The target is the bacterial competence protein ComFB.

Target sequence: MSELQSVHNYYERPVFNHIQENYLNVGLTENQLADMACIALNRIAPRYIRHDIDMSFYMSSEEYQEIQTRVEKAVKKAFKKVKKLDGLERT

Starting binder sequence: MEELLKMLKELLETITEENVEEYINQFIIIIKELIKELKAEGQSKFIIDKVEVREEAGEELSMNPSIKYKVRRLRIYLSRAITLIEEVLAQ

Here is the predicted structure of the unmutated complex.
Amino acid sequence: MSELQSVHNYYERPVFNHIQENYLNVGLTENQLADMACIALNRIAPRYIRHDIDMSFYMSSEEYQEIQTRVEKAVKKAFKKVKKLDGLERT
Amino acid sequence: MEELLKMLKELLETITEENVEEYINQFIIIIKELIKELKAEGQSKFIIDKVEVREEAGEELSMNPSIKYKVRRLRIYLSRAITLIEEVLAQ
């Protein structure tokens, strides 16, 4: 198995977690939630890493809060876009 | 928490290719206990999140097929966990 498969955008986990914690009961399908995650991730400058712990090693309290805020704002905007499309693309 | 620190330091000082798979398991156990202690003390979500990422890193590392890679990464994980605990104790 190639170690290239470990490469990922750091923001995937916090975006997915934020959606799972706050958006499962808002009337969206699993496909719509996945679309929302894509939109949110495309609004955040990516940080490619192999191990999430590498970001955690050096993260200050201020950077942690900034990351949480950045994710919240991006997901909120992604939700609005998906809701707007919902009337046209319901499955 | 000082007991957990001493345990981590001993693992770092004695890690070898022959014990690394057991030491990864011990690291995960120590981190789980650290999480319990930090939560009981009311530590911030920032600190708790940093330590929880370390537990996941240990589990991820246990699945890597390379013994040499495991030793190299676990040394880093141990060193950084020691630093984190020392910073918490200094507060």

Every structure and binding outcome here is a prediction from a modelled interface, not a measurement.

## Trial 1

Problem: The starting binder has no reliably modelled position on the target. Does R54F+A57S on its helix 3, together with R80Y on helix 4, improve predicted binding?

Solution: Yes, greatly, and all three edits are carried forward. Binder F54 and S57 rest against target I53, while binder Y80 contacts target I53, D54, F57 and Y58 and hydrogen-bonds to that D54. Aromatic rings probably suit this largely nonpolar patch better than charged arginines.

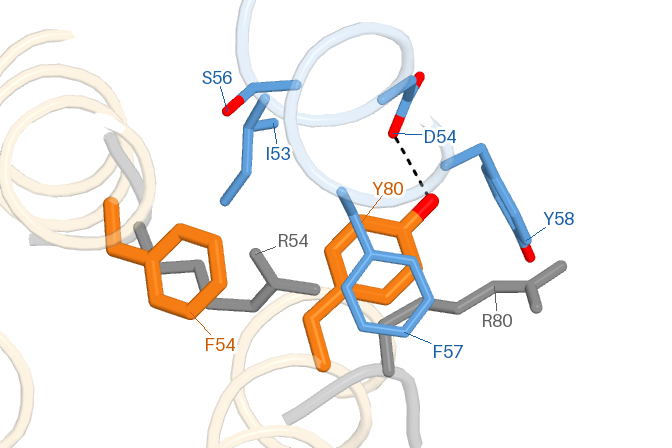
R80Y and R54F near target I53, D54 and F57, with old side chains gray, new ones orange and target residues blue. Only one of the repeated predictions is pictured each time, with dashes for its possible hydrogen bonds; some don't hold up in repeat predictions, and the text doesn't count them.

## Trial 2

Problem: Binder E41 has no consistent target contact, and T83 lies against target F57. Is E41R+T83I predicted to make the binder engage more strongly?

Solution: No, about as strongly, so neither edit is kept. Binder R41 finds no partner and I83 still meets target F57, suggesting that threonine's hydroxyl is dispensable here.

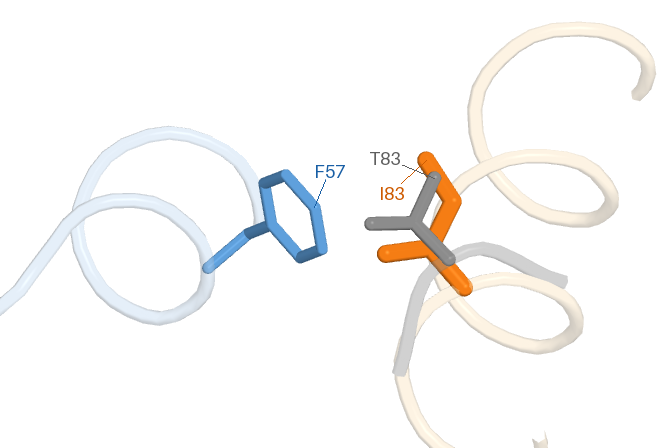
T83I beside target F57.

## Trial 3

Problem: Binder F54 and Y77 flank target I53, and binder E56 forms a salt bridge with target R13. Is F54N+E56K+Y77F a poorer predicted binder than the best design so far?

Solution: Yes, far poorer. Binder N54 and F77 still reach target I53, but K56 loses the bridge. Binder D49 pairs with target R13 instead, abandoning target Y64. Placing lysine near arginine plausibly hurts, as may shrinking the nonpolar surface at binder position 54.

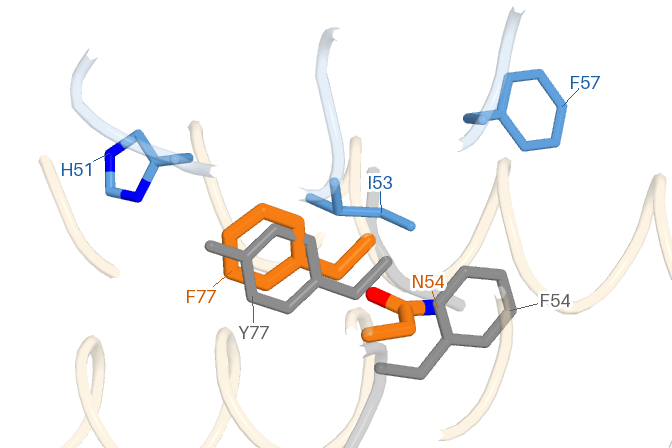
Y77F and F54N near target H51, I53 and F57.

## Trial 4

Problem: Binder Y69 hydrogen-bonds to target H51, and binder Y80 spans target I53, D54, F57 and Y58. Is predicted binding preserved, improved or reduced following Y69F+Y80R?

Solution: Greatly reduced. Binder F69 loses its contact. Binder R80 forms a salt bridge with target D54 and retains F57, but no longer covers I53 or Y58, and binder K50 and R73 also lose packing. A charge pair seems a poor substitute for the broad ring.

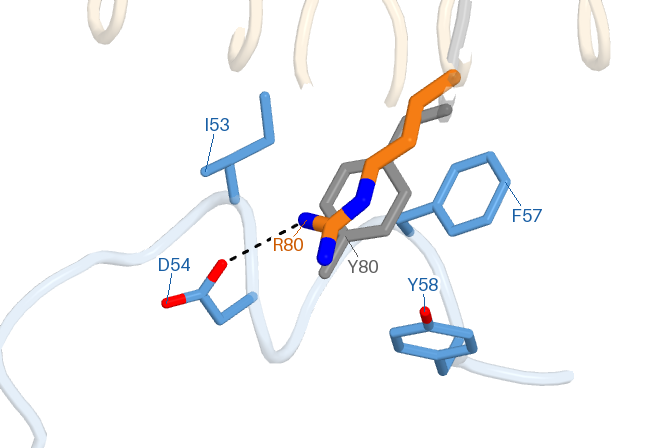
Y80R among target I53, D54, F57 and Y58.

## Trial 5

Problem: Binder F46 lies along target M59, S60, S61 and Y64, binder Y80 hydrogen-bonds to target D54, and binder T83 touches target F57. Does F46L+Y80F+T83S compromise predicted recognition?

Solution: Yes, recognition suffers. Binder L46 reaches only target S61 and Y64. Binder F80 keeps most of its packing but loses target D54, while binder S83 still touches target F57. Both the missing hydroxyl at position 80 and the smaller side chain at 46 could contribute.

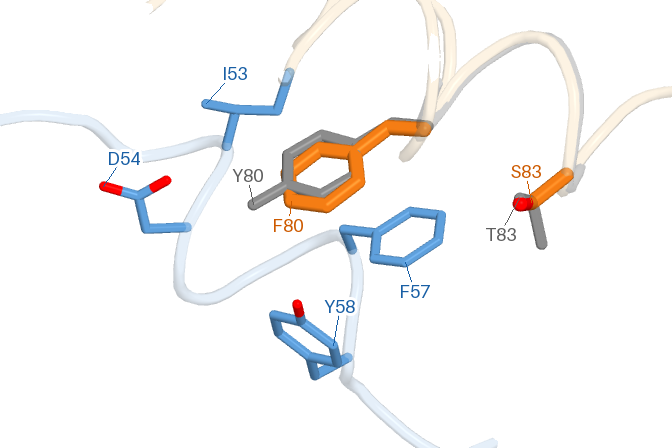
Y80F and T83S near target I53, D54, F57 and Y58.

## Trial 6

Problem: Binder F46 covers target M59, S60, S61 and Y64, while binder S57 and Y77 touch target I53. Is F46M+S57D+Y77K predicted to disrupt association?

Solution: Yes, severely, and the binder can no longer be placed with confidence. A likely cause is putting two charges beside nonpolar target I53, although losing the ring at binder position 46 may add to it.

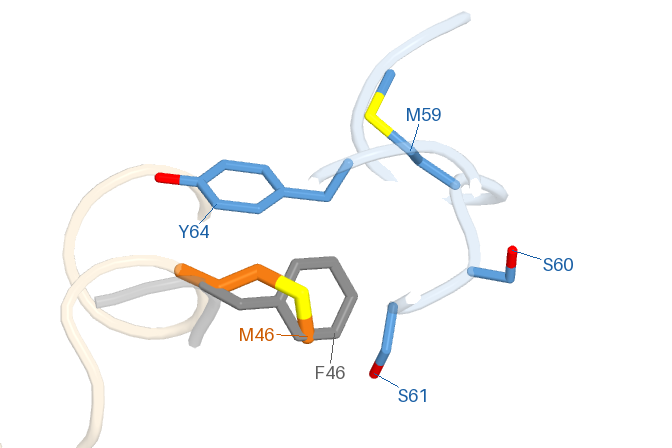
F46M beside target M59, S60, S61 and Y64.

## Trial 7

Problem: Binder V53 nestles among target R13, D52, I53 and S56. Binder F54, Y69 and T83 contact target I53, H51 and F57, respectively. Does V53H+F54Y+Y69R+T83P improve predicted binding?

Solution: No, it is a large regression, with no dependable binding position. Histidine may crowd the valine's site, and proline, lacking a backbone hydrogen-bond donor, may distort helix 4.

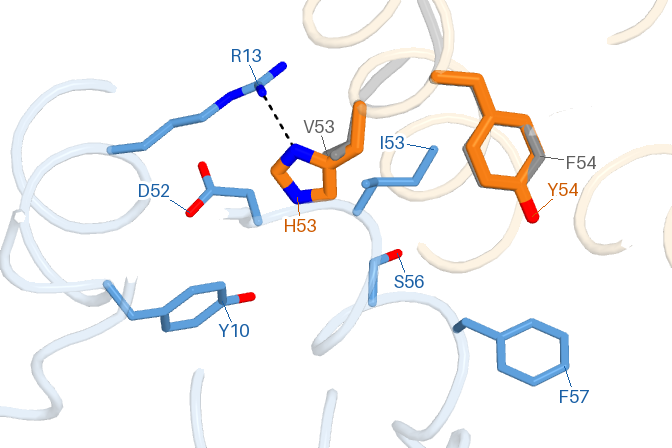
V53H and F54Y near target R13, D52, I53, S56 and F57.

## Trial 8

Problem: Binder F54 and Y77 press against target I53, and binder I76 grazes target D54. Will F54Q+I76R+Y77P give stronger predicted engagement?

Solution: No, much weaker, and the binder's placement becomes uncertain. Two rings disappear from around target I53 and a proline enters helix 4, probably outweighing any attraction between binder R76 and target D54.

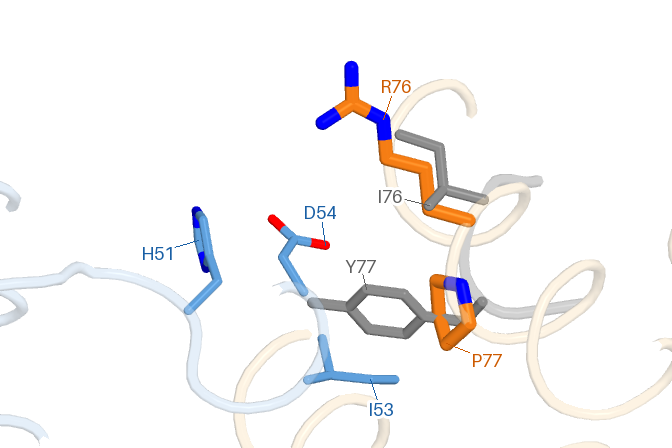
I76R and Y77P, laid onto the earlier design's pose, near target H51, I53 and D54.

## Trial 9

Problem: Binder E56 bridges to target R13, and binder N64, in a loop, hydrogen-bonds to target E3. Is E56D+N64H a poorer predicted binder than the best design so far?

Solution: No, it is better, and both edits are carried forward. Binder D56 keeps the salt bridge and also nestles against target R13, while binder H64 retains the bond to target E3. Binder Y69 loses its bond to target H51. Either edit might improve the fit while preserving its polar pairing.

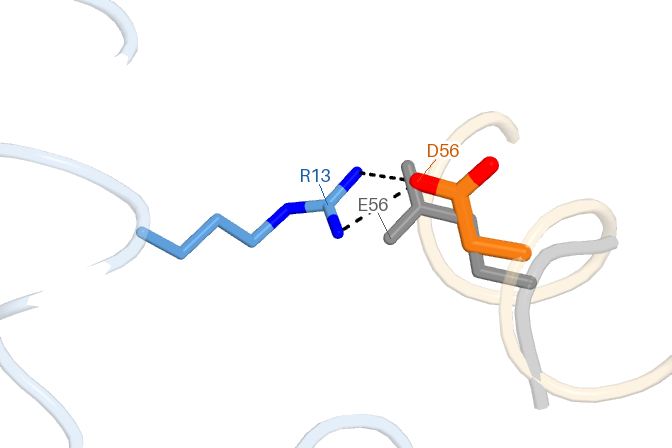
E56D beside target R13.

## Trial 10

Problem: Binder I31, V51 and L78 make no consistent target contact, and E52 only brushes target R13. Is predicted binding preserved, improved or reduced following I31L+V51A+E52K+L78F?

Solution: Improved, and all four edits are carried forward. None of the new side chains holds a target contact. Binder F54 gains target F57, while binder K50 loses it. The contacts do not explain the gain, though altered packing between the binder's helices might.

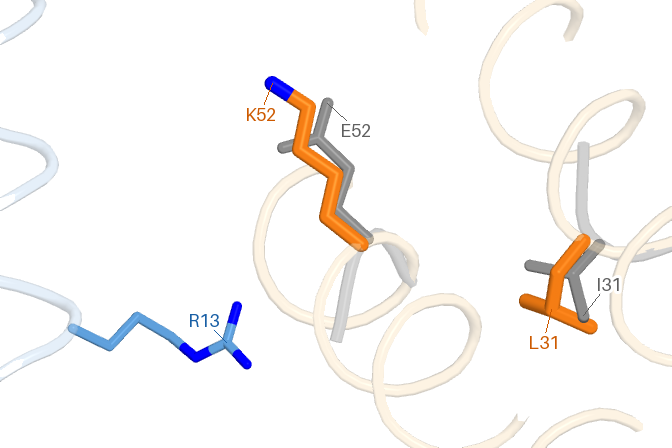
E52K and I31L, with target R13 drawn.

## Trial 11

Problem: Binder E10 and K68 have no regular target partner, and Y69 is again hydrogen-bonded to target H51. Does E10A+K68A+Y69I compromise predicted recognition?

Solution: No, recognition is essentially unaffected, and the edits are not kept. The alanines make no contact, and binder I69 merely skims target E3. The bond to target H51 appears optional, which points toward Y80R as the main cost in trial 4.

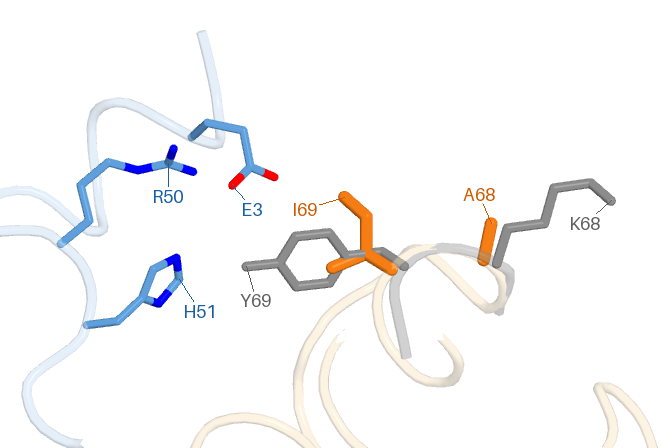
Y69I and K68A near target E3, R50 and H51.

## Trial 12

Problem: Binder K50 leans on target S56, binder F54 on target I53 and F57, and binder Y77 on target I53. Is K50P+F54Y+Y77N predicted to disrupt association?

Solution: Yes, severely, leaving no trustworthy arrangement of the complex. Proline may bend helix 3, while both other edits make the surroundings of target I53 more polar.

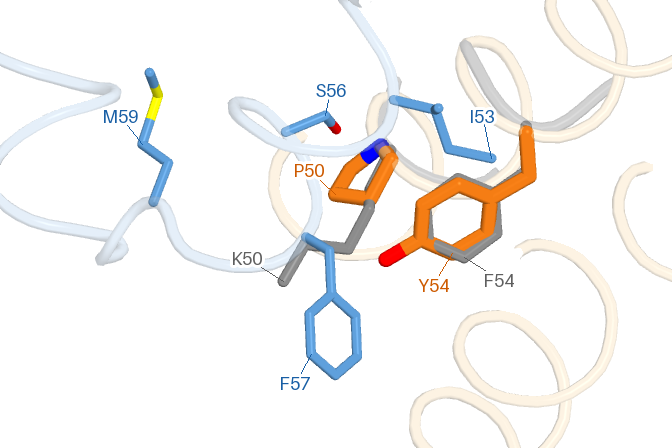
F54Y and K50P, laid onto the earlier design's pose, near target I53, S56, F57 and M59.

## Trial 13

Problem: Binder F46 contacts target S60, S61 and Y64, and binder V53 sits among target R13, D52, I53 and S56. Binder D56 bridges to target R13, while binder E60 has no steady partner. Does F46R+V53K+D56W+E60Q improve predicted binding?

Solution: No, it falls sharply. Binder K53 gains a salt bridge to target D52 but loses target R13 and I53. Binder W56 cannot form the R13 bridge, R46 loses target S60, and Q60 stays unpaired. The new charge pair probably cannot repay the lost packing and bridge.

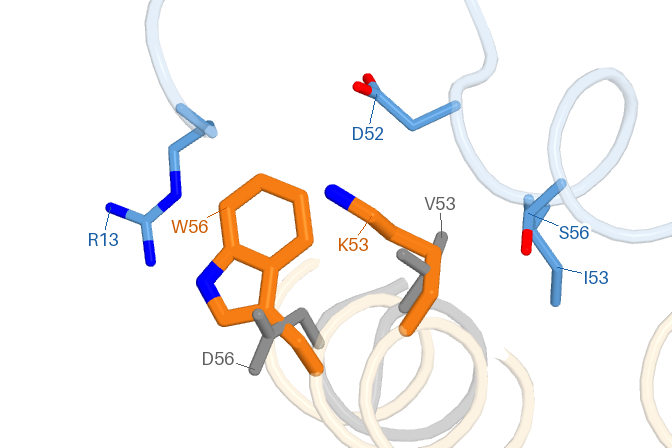
V53K and D56W near target R13, D52, I53 and S56.

## Trial 14

Problem: Binder R73 lies against target H51 and bridges to target D54, which also hydrogen-bonds to binder Y80. Will R73Q+Y80G give stronger predicted engagement?

Solution: No, far weaker. Binder Q73 loses both partners, G80 scarcely reaches target F57, and binder T83 loses that ring too. Helix 4 likely forfeits both its polar hold on target D54 and much of its nonpolar cover.

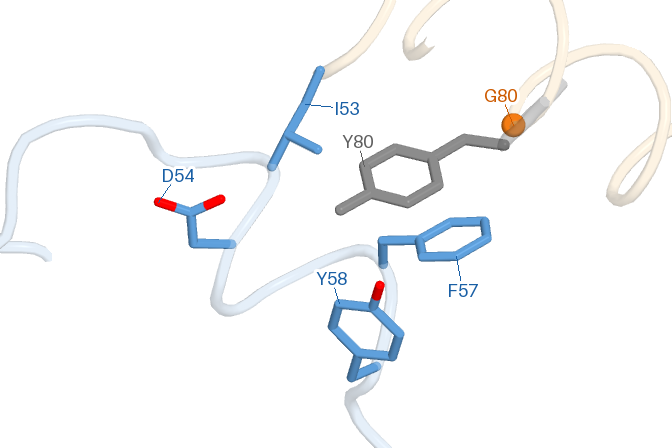
Y80G near target I53, D54, F57 and Y58.

## Trial 15

Problem: Binder F54 contacts target I53 and F57, and binder S57 touches target I53. Is F54Y+S57V a poorer predicted binder than the best design so far?

Solution: Yes, poorer. Both new residues touch target I53, but binder Y54 loses target F57, and binder V53 loses target R13 and I53. The added hydroxyl or the branched valine may nudge helix 3 out of its close fit.

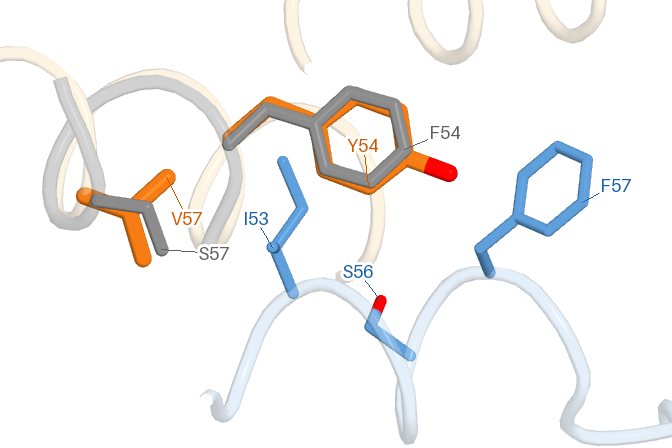
F54Y and S57V near target I53, S56 and F57.

## Trial 16

Problem: Binder K45 and D56 form salt bridges with target E21 and R13, respectively. Binder S57 touches target I53, and binder V88 has no steady contact. Is predicted binding preserved, improved or reduced following K45E+D56E+S57A+V88L?

Solution: Preserved, and the edits are not kept. Binder E45 loses its bridge and L88 finds no partner, but E56 still pairs with target R13, joined by binder D49, and binder A57 still meets target I53. Either acid seems workable at position 56, and either small residue at 57.

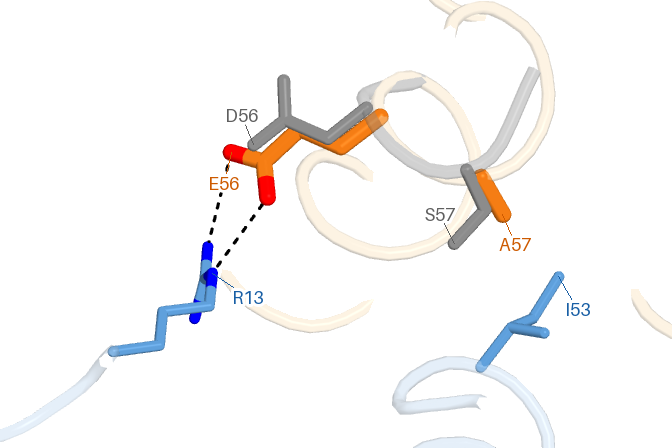
D56E and S57A beside target R13 and I53.

## Trial 17

Problem: Binder F46 and D49 both contact target Y64, binder K50 touches target S56, and binder Y80 hydrogen-bonds to target D54. Does F46I+D49E+K50W+Y80F compromise predicted recognition?

Solution: Yes, heavily, and no convincing docked position remains. Bulky tryptophan may crowd the target surface, while binder position 46 loses its ring and position 80 its hydroxyl.

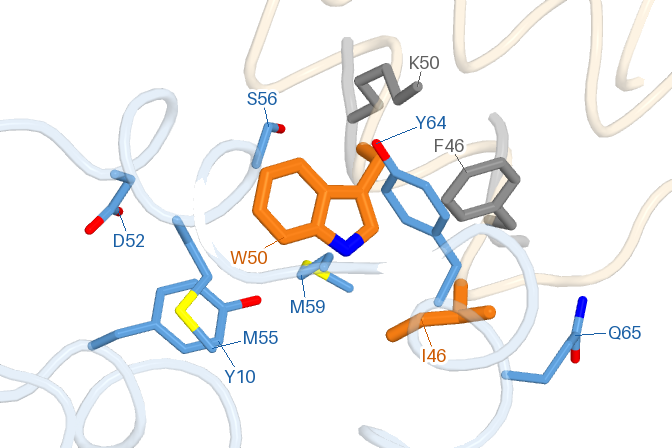
K50W and F46I near target S56, M59 and Y64.

## What this target wants

The best design overall comes from trial 10 and carries I31L+V51A+E52K+R54F+E56D+A57S+N64H+L78F+R80Y. It is predicted to bind far better than the start, with a confidently modelled interface.

Final binder sequence: MEELLKMLKELLETITEENVEEYINQFIIILKELIKELKAEGQSKFIIDKAKVFEDSGEELSMHPSIKYKVRRLRIYFSYAITLIEEVLAQ

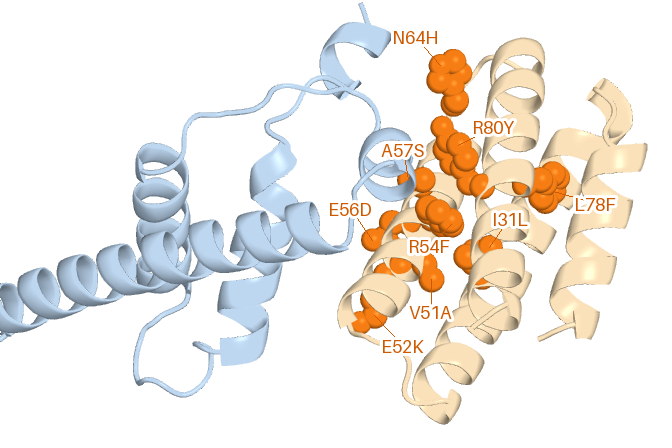
The final complex, with the target pale blue, the binder pale orange and side chains that differ from the start as orange spheres.

Because edits always come in groups, preferences at single positions are inferences. The predictions favor covering target I53, F57 and Y58 with the aromatic trio of binder F54, Y77 and Y80, supported by compact V53 and a small serine or alanine at 57. Around that centre, they favor binder Y80's hydroxyl and R73's charge facing target D54, an acid at binder 56 facing target R13, and binder F46 against target S60, S61 and Y64. Binder H64 adds a hydrogen bond to target E3, while positions 45, 69 and 83 appear more tolerant.

The predictions disfavor new charges or added bulk beside target I53, loss of the aromatic rings, loss of the acid facing target R13, and prolines in the two contacting helices.